Substitutions in a minibinder designed against HB

The target is HB from Eubacteriales, with the sequence MNKTELIAAVAEDVGVGKKDTEQVLNAFFSTVQETLKQNDKVQIPGFGSFEVRERAARTGRNPHTGETIEIAAAKVPAFKPEKGLKDAIQ

The starting design is an 88-residue minibinder: MNKYQKELLKAAEEGDPEGFLKGLKKVAKHADDPKYKAWYEEQAKELETDLENRKKVLMESDDDDEENAAQDAVYTPMEDVAAFLKYQ

Modelled complex:
């Protein structure tokens, strides 16, 4: 299921036009993105949470020369499923 | 950097550990230098183990620390290999 198919499925389920449904879903994704940009979580009880995993700066190694390589800090998005979602897909 | 290494670096930039594992196996297969080949294979084995563990822990554990550790672990081999490719 791609984004277009998701919009259609949600629109049919709630009885709302596809255009309005798309606007709501786009606003949802934008809100999640903005929240994660501020290093905050989006917690959806019974479903799961969107969060940022912080990767600390560290050193790696060149496997040939043994020379150290600097690995910059980074942030990565993650989703943590909750029990309600885990149970529903059994 | 050859085409397999370029594709591998792109997968790292996209944050796709499963796609990265696929690309890493290709880079290892086509590596000419036995030392680099062995290192790529070692990283691929580590990442494959980490991905399997993440899948298990996220579905079976209720412990936040265990879940966090499992989610973090898959990025370590990807970061190590990507840093090496960029350093060259």

All structures and binding outcomes described here are computed predictions, not measurements.

The first candidate, Met59Trp/Asp72Glu/Tyr87Trp, gives a predicted loss relative to the starting design. At the end of the binder's third helix, Trp59 extends methionine's contacts with target Lys86 and Ile89 to Pro81 and Leu85. In the fourth helix, Glu72 pairs with target Arg55 as well as Arg53, while Trp87 gives up a hydrogen bond to target Glu67. The contacts, mostly more extensive, do not explain the loss, and the starting design is kept.

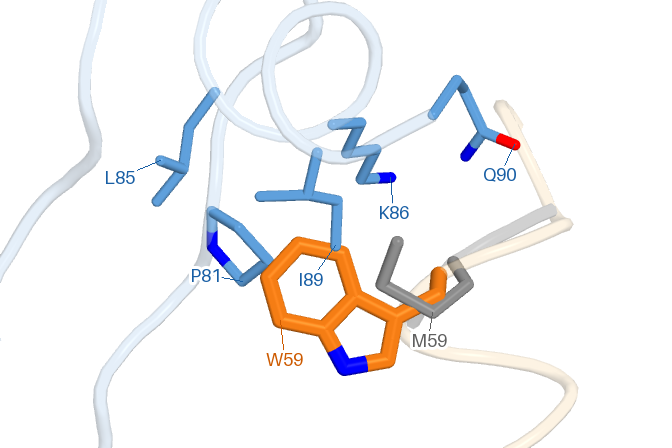
Met59Trp near target Pro81, Leu85, Lys86 and Ile89, with the old side chain gray, the new one orange and target residues blue. The close-ups each come from a single predicted structure, whose polar contacts are dashed; the text follows the consensus of the predictions, so the two can differ.

With Tyr36Arg/Asp72Thr/Tyr75Ala, predicted affinity falls sharply. No reliable binding arrangement emerges, so only the old contacts offer clues. Binder Tyr36, in the third helix, lay against target Pro63 and His64, Asp72 formed a salt bridge with target Arg53, and Tyr75 covered target Arg55 and Val76. Removing two aromatic surfaces and a complementary charge together may be too much.

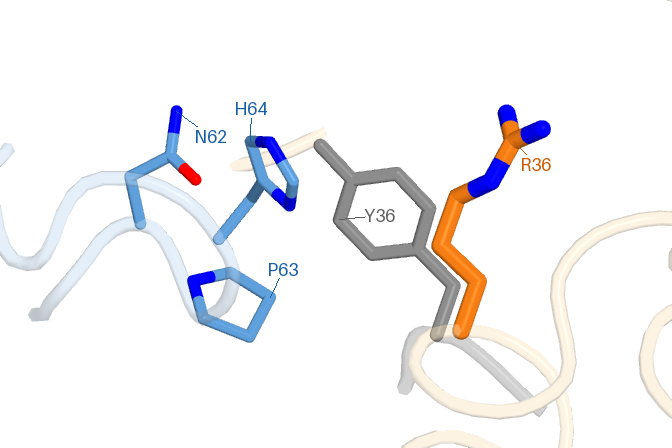
Tyr36Arg, laid onto the earlier design's pose, beside target Asn62, Pro63 and His64.

Lys35Ile/Glu67Ile/Asn68Asp is superior by the score and becomes the best design so far. Binder Ile35 rests against target His64, where lysine had hydrogen-bonded to the backbone. In the fourth helix, Ile67 trades a salt bridge with target Lys86 for nonpolar contact with Lys80. Asp68 turns hydrogen bonds with target Arg53 and Lys80 into salt bridges, although it lies near the like-charged Glu51. Either the packing or the charge pairing could account for the gain.

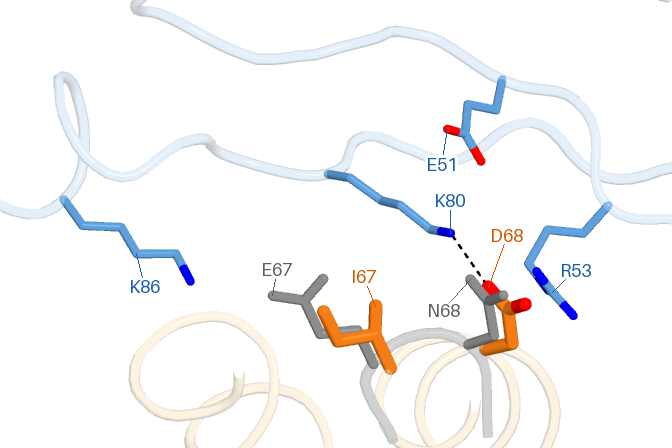
Asn68Asp and Glu67Ile with target Glu51, Arg53, Lys80 and Lys86.

The next candidate, Tyr36Phe/Trp39Met/Thr76Ile, has a strongly negative predicted effect, and its position on the target is uncertain. Binder Tyr36 and Trp39 both touched target Pro63, and aromatic rings are good partners for proline. Thr76 hydrogen-bonded to target Arg55 through a hydroxyl that isoleucine lacks. The damage could arise at either site.

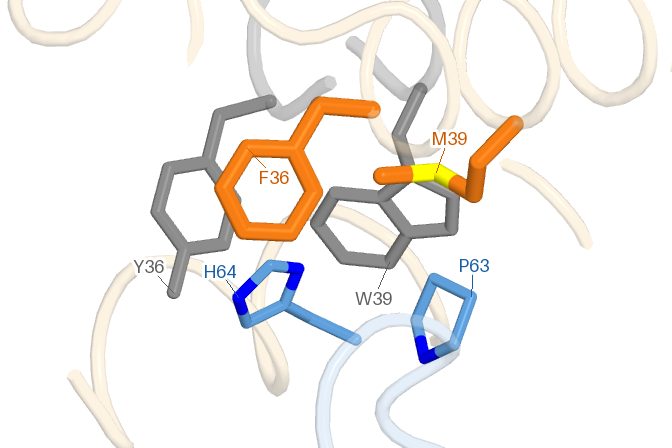
Tyr36Phe and Trp39Met beside target Pro63 and His64.

Met59Lys/Asp72Asn/Tyr75Glu lowers predicted affinity. Binder Lys59 only grazes target Lys86 and Gln90, giving up methionine's contact with Ile89. Asn72 reduces salt bridges with target Arg53 and Arg55 to hydrogen bonds. Glu75 gains a salt bridge to Arg53, but binder Asp68 loses its own, so the new charge pair seems to offer little compensation.

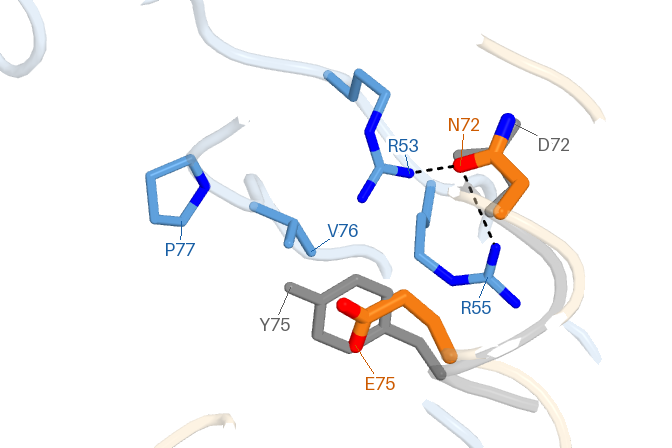
Tyr75Glu and Asp72Asn with target Arg53, Arg55, Val76 and Pro77.

A large predicted loss follows from Ile35Gln/Met59Glu/Gln71Glu. Binder Gln35 stays against target His64 and adds a hydrogen bond, but Glu59 makes no lasting contact. In the fourth helix, Glu71 loses glutamine's hydrogen bond to the backbone of target Phe79. An amide can donate a hydrogen bond and a carboxylate cannot, which may matter here alongside the missing methionine.

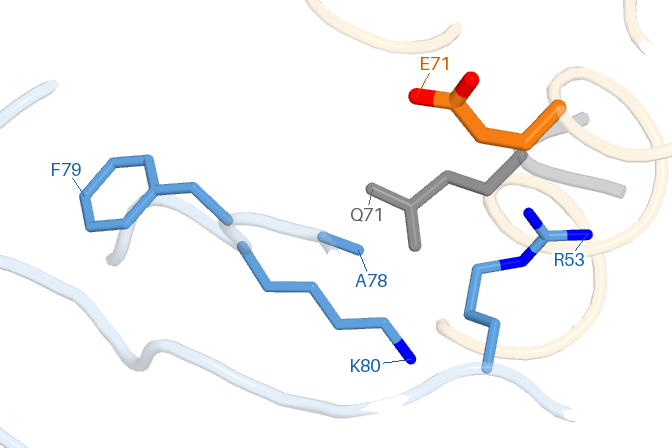
Gln71Glu near target Arg53, Ala78, Phe79 and Lys80.

Leu58Ile/Asp64Glu/Glu79Lys/Tyr87Phe is far inferior by the score, with no dependable model of the complex. Three of these substitutions are chemically mild. The fourth reverses the charge of binder Glu79, which paired with target Arg55 and Arg58 from the fourth helix. Repulsion by those arginines is a plausible cause, though it is not tested alone.

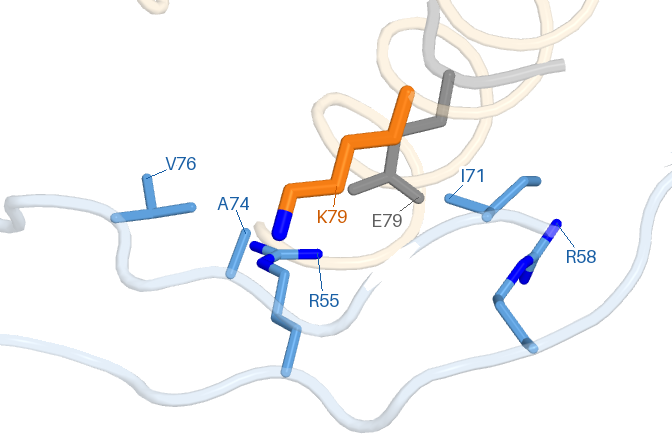
Glu79Lys with target Arg55, Arg58, Ile71 and Val76.

Predicted affinity rises with Leu58Met/Asp68Asn/Phe84Leu, and all three substitutions are carried forward. Binder Met58 keeps leucine's contacts with target Pro81 and Lys86, and Leu84 occupies phenylalanine's place against target Asn62, Pro63 and Ile69. Restoring Asn68 exchanges salt bridges for hydrogen bonds but removes a negative charge near target Glu51. Relief of that repulsion may help, as may new bonds from binder Asp33, Tyr36 and Asp64 to target His64, Asn62 and Lys80, respectively.

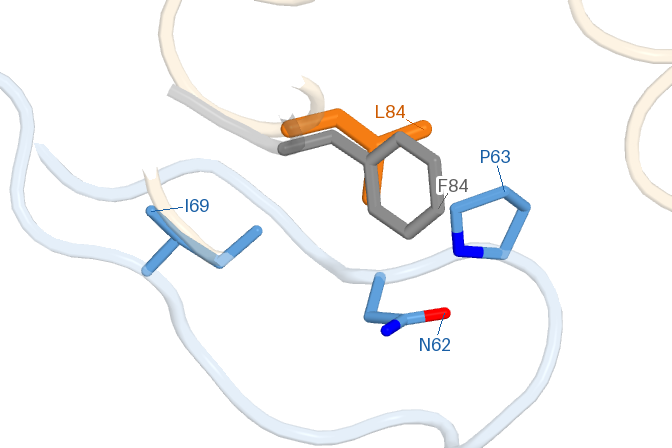
Phe84Leu beside target Asn62, Pro63 and Ile69.

For Tyr36Arg/Gln71Met/Leu84Arg/Tyr87Trp, the predicted loss is large and the binder cannot be placed with confidence. Binder Tyr36 and Leu84 both contacted target Asn62 and Pro63, a patch that may accommodate two long, charged side chains poorly. Met71 also lacks the amide that bonded to the backbone of target Phe79.

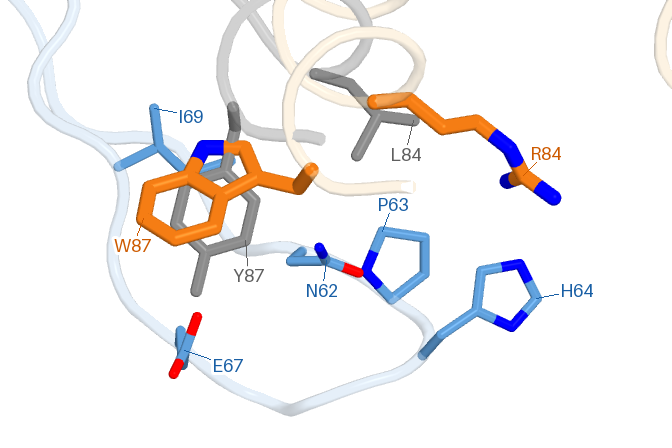
Tyr87Trp and Leu84Arg near target Asn62, Pro63, Glu67 and Ile69.

Ile67Gln/Thr76Asp/Pro77Val leaves predicted affinity essentially unchanged and is not adopted. Binder Gln67 touches target Lys80 as isoleucine did, and position 77 makes no steady contact with either side chain. Asp76 forms salt bridges with target Arg55 and Arg58, but binder Gln71 and Asp72 each lose a hydrogen bond involving backbone atoms. These effects may cancel.

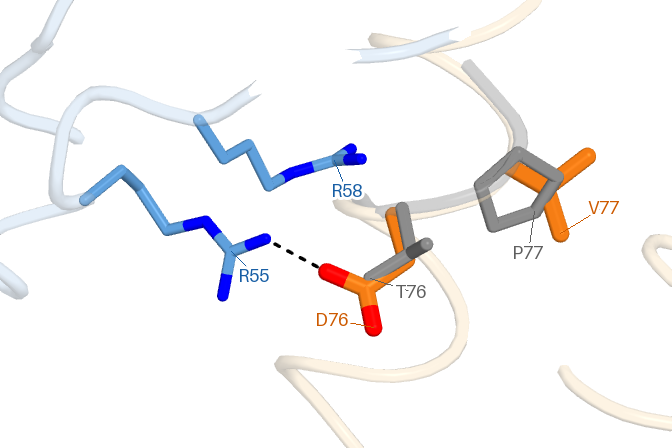
Thr76Asp and Pro77Val with target Arg55 and Arg58.

The predicted effect of Met59Asn/Tyr75Arg/Ala83Leu is strongly negative, and no trustworthy arrangement is found. Binder Arg75 would bring a positive charge to where tyrosine lay against target Arg55. Leu83 adds bulk where alanine already touched target Ile71, and Asn59 shortens the side chain that reached target Lys86. Repulsion, crowding and lost packing are all possible.

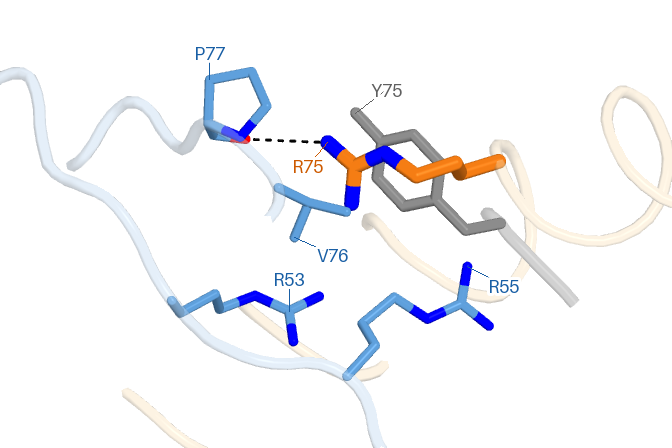
Tyr75Arg near target Arg53, Arg55, Val76 and Pro77.

Asp64Tyr/Asn68Gln/Gln71Val brings a steep fall in predicted affinity. At the start of the binder's fourth helix, Tyr64 hydrogen-bonds to target Glu51 but forfeits the salt bridge with Lys80. Gln68 keeps its bond to target Arg53 and loses the one to Lys80, while Val71 makes no lasting contact. Several neighboring links to one target strand disappear together, which probably outweighs the tyrosine's new contacts.

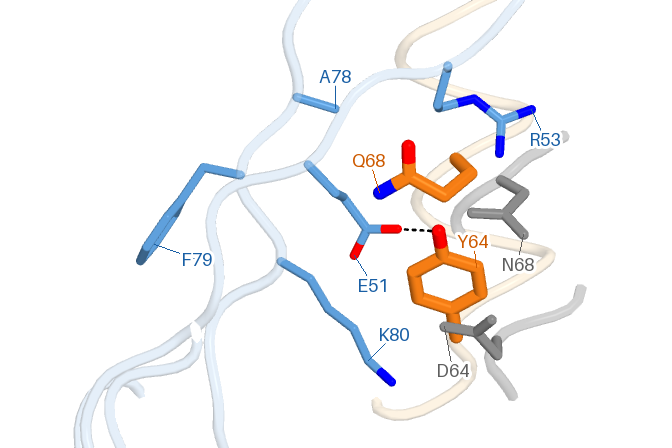
Asn68Gln and Asp64Tyr with target Glu51, Arg53, Phe79 and Lys80.

The score barely distinguishes Lys6Gln/Met58Leu/Tyr87Phe from the best design so far, which is retained. Binder position 6 makes no steady target contact, and Leu58 reproduces methionine's contacts. Phe87 remains against target Ile69 but cannot hydrogen-bond to target Glu67. The tyrosine hydroxyl therefore appears dispensable, and Met58 seems unlikely to explain the earlier gain.

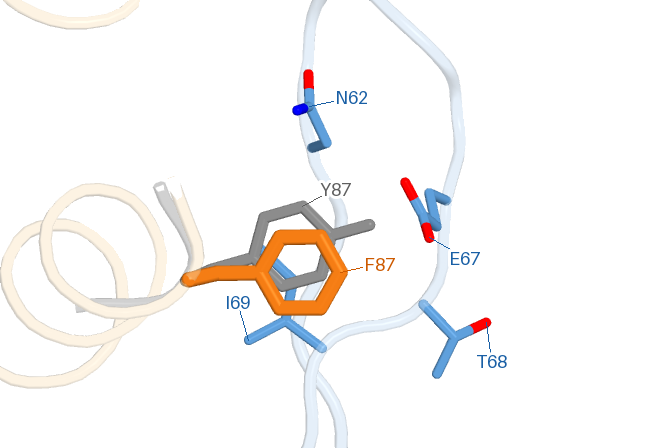
Tyr87Phe beside target Asn62, Glu67 and Ile69.

Ile67Met/Gln71Asn/Leu84Ile produces a large predicted loss. Binder Met67 no longer holds contact with target Lys80, and Asn71, one carbon shorter than glutamine, does not reach the backbone of target Phe79. Ile84 keeps target Ile69 but exchanges Asn62 and Pro63 for Arg61. Even substitutions within a chemical class can evidently disturb contacts that depend on length and branching.

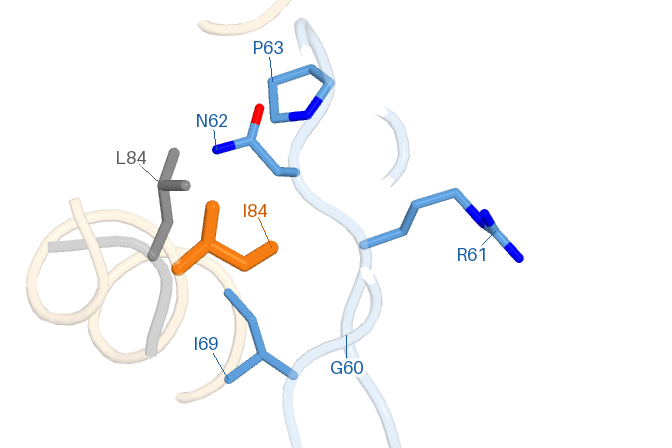
Leu84Ile near target Arg61, Asn62, Pro63 and Ile69.

With Asp62Glu/Asp64Glu/Asp72Val/Tyr87Arg, the design is greatly inferior by the score. Glu62, in the loop before the binder's fourth helix, loses a slight contact with target Lys86. Glu64 still pairs with target Lys80 but approaches the like-charged Glu51, and Val72 cannot form aspartate's salt bridge with target Arg53. A new salt bridge from Arg87 to target Glu67 apparently does not make up the difference.

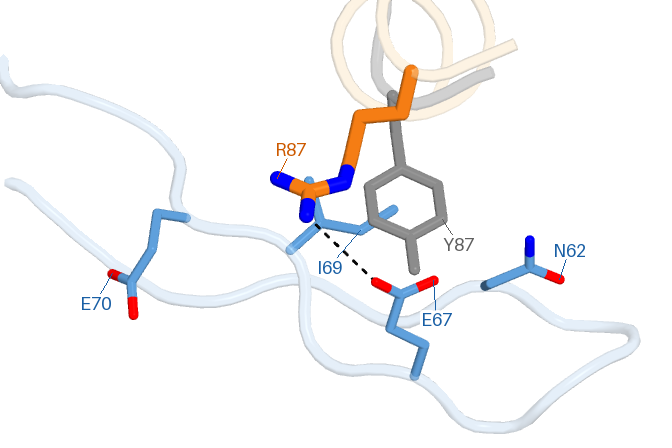
Tyr87Arg with target Asn62, Glu67 and Ile69.

Predicted affinity drops a long way with Gln71Glu/Asp80Ser/Leu84Phe. Binder Glu71 again lacks the bond to the backbone of target Phe79, and Ser80 offers target Arg58 a hydrogen bond in place of a salt bridge. Phe84 touches the same residues as leucine, although binder Tyr36 loses its bond to target Asn62. Binder Asp64 and Ile67 also let go of target Lys80, so the weakening appears widespread.

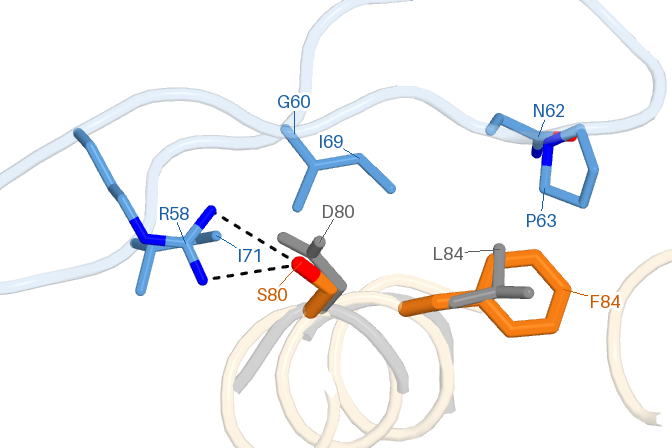
Leu84Phe and Asp80Ser with target Arg58, Asn62, Pro63 and Ile69.

Leu8Ala/Gln43Lys/Ile67Gln/Tyr87Ser yields a predicted gain and becomes the best design so far. Binder positions 8 and 43 have no steady target contacts, Gln67 only brushes target Lys80, Pro81 and Lys86, and Ser87 gives up the bond to target Glu67 and most contact with Ile69. The substituted residues' contacts do not explain the gain. A small adjustment in fit may contribute, since binder Asp62 now pairs with target Lys86 and Tyr36 settles against target Asn62.

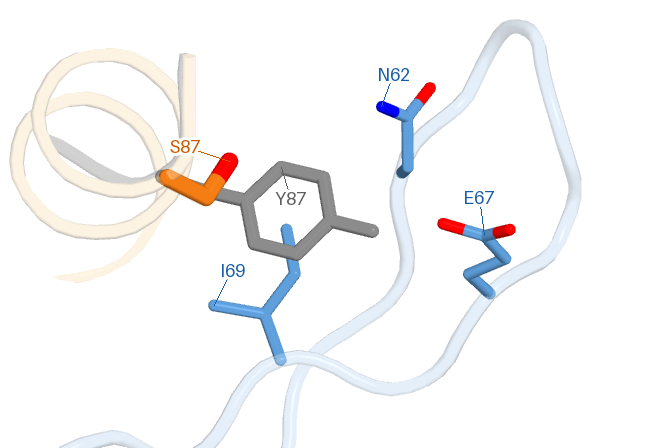
Tyr87Ser beside target Asn62, Glu67 and Ile69.

The predicted effect of Leu9Ile/Gln71Ile/Thr76Asp/Lys86Arg is neutral, so it is not carried forward. Binder positions 9 and 86 have no lasting target contact. Ile71 replaces the bond to target Phe79 with packing against Arg53, while binder Asp76 and Asp72 both gain salt bridges to target Arg55. The glutamine can thus be replaced in this setting, perhaps because the new contacts compensate.

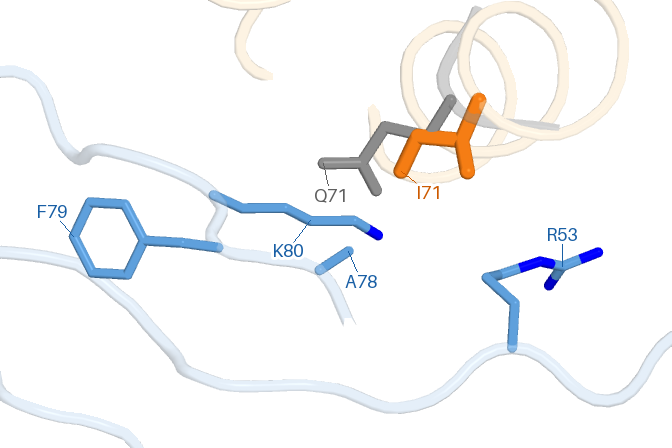
Gln71Ile near target Arg53, Ala78, Phe79 and Lys80.

Asp33Asn/Asn68Tyr/Asp80Tyr results in a predicted loss. Asn33, in a binder loop, loses the hydrogen bond to target His64. Tyr68 bonds to target Lys41 and Glu51 instead of Arg53 and Lys80, and Tyr80 abandons the salt bridge with target Arg58 to lie against Gly60, Arg61 and Ile71. The tyrosines touch more of the target, but the original polar pairings may be worth more.

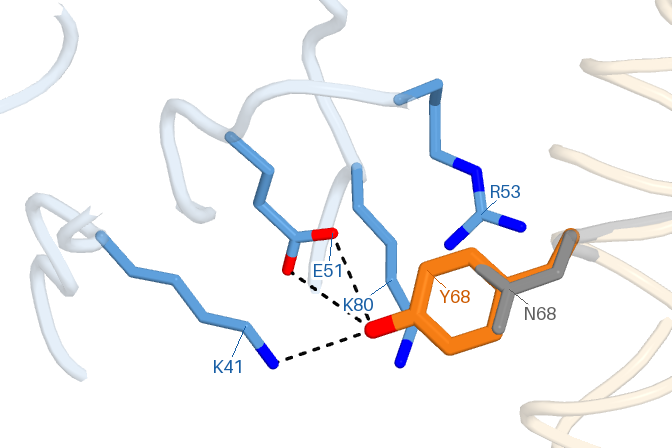
Asn68Tyr with target Lys41, Glu51, Arg53 and Lys80.

The best design overall is the one that introduced Leu8Ala/Gln43Lys/Ile67Gln/Tyr87Ser, and it also retains Lys35Ile, Leu58Met and Phe84Leu. It is far superior to the starting design by the score, with a confidently predicted interface.

Its sequence is MNKYQKEALKAAEEGDPEGFLKGLKKVAKHADDPIYKAWYEEKAKELETDLENRKKVMMESDDDDEQNAAQDAVYTPMEDVAALLKSQ

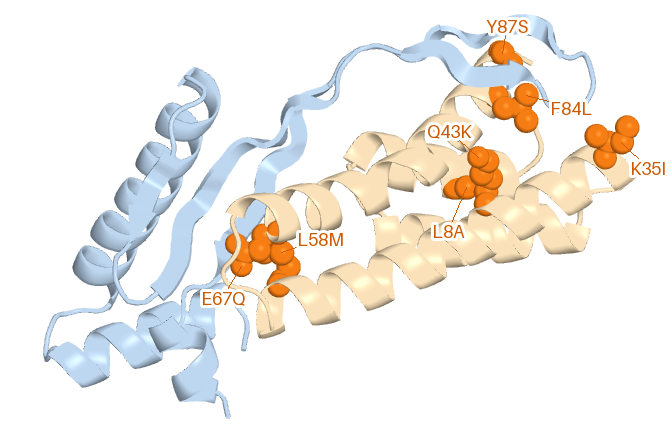
The final complex, with the target pale blue, the binder pale orange and side chains that differ from the start as orange spheres.

The predictions favor a fourth helix that presents acidic and polar side chains to the target's basic strands. Binder Asp64 pairs with target Lys80, Asp72 with Arg53, Glu79 with Arg55 and Arg58, and Asp80 with Arg58. Among these, Asn68 and Gln71 supply hydrogen bonds, Tyr75 covers target Arg55 and Val76, and position 76 accepts threonine or aspartate.

On either side, the predictions favor nonpolar packing. Binder Ile35, Tyr36, Trp39 and Leu84 gather around target Pro63, and the small Ala83 meets target Ile71. Near target Lys86, the preference is for methionine at binder position 59 and methionine or leucine at 58. Position 87 does not need a large side chain.

The predictions disfavor positive charges facing the target's arginines, removal of the acids that pair with them, and loss of the aromatic side chains at binder positions 36, 39 and 75. Replacing Gln71 is usually accompanied by a large loss, with isoleucine the one exception, and added bulk or extra salt bridges do not reliably help. Because every candidate combines several substitutions, these preferences remain inferences about individual positions.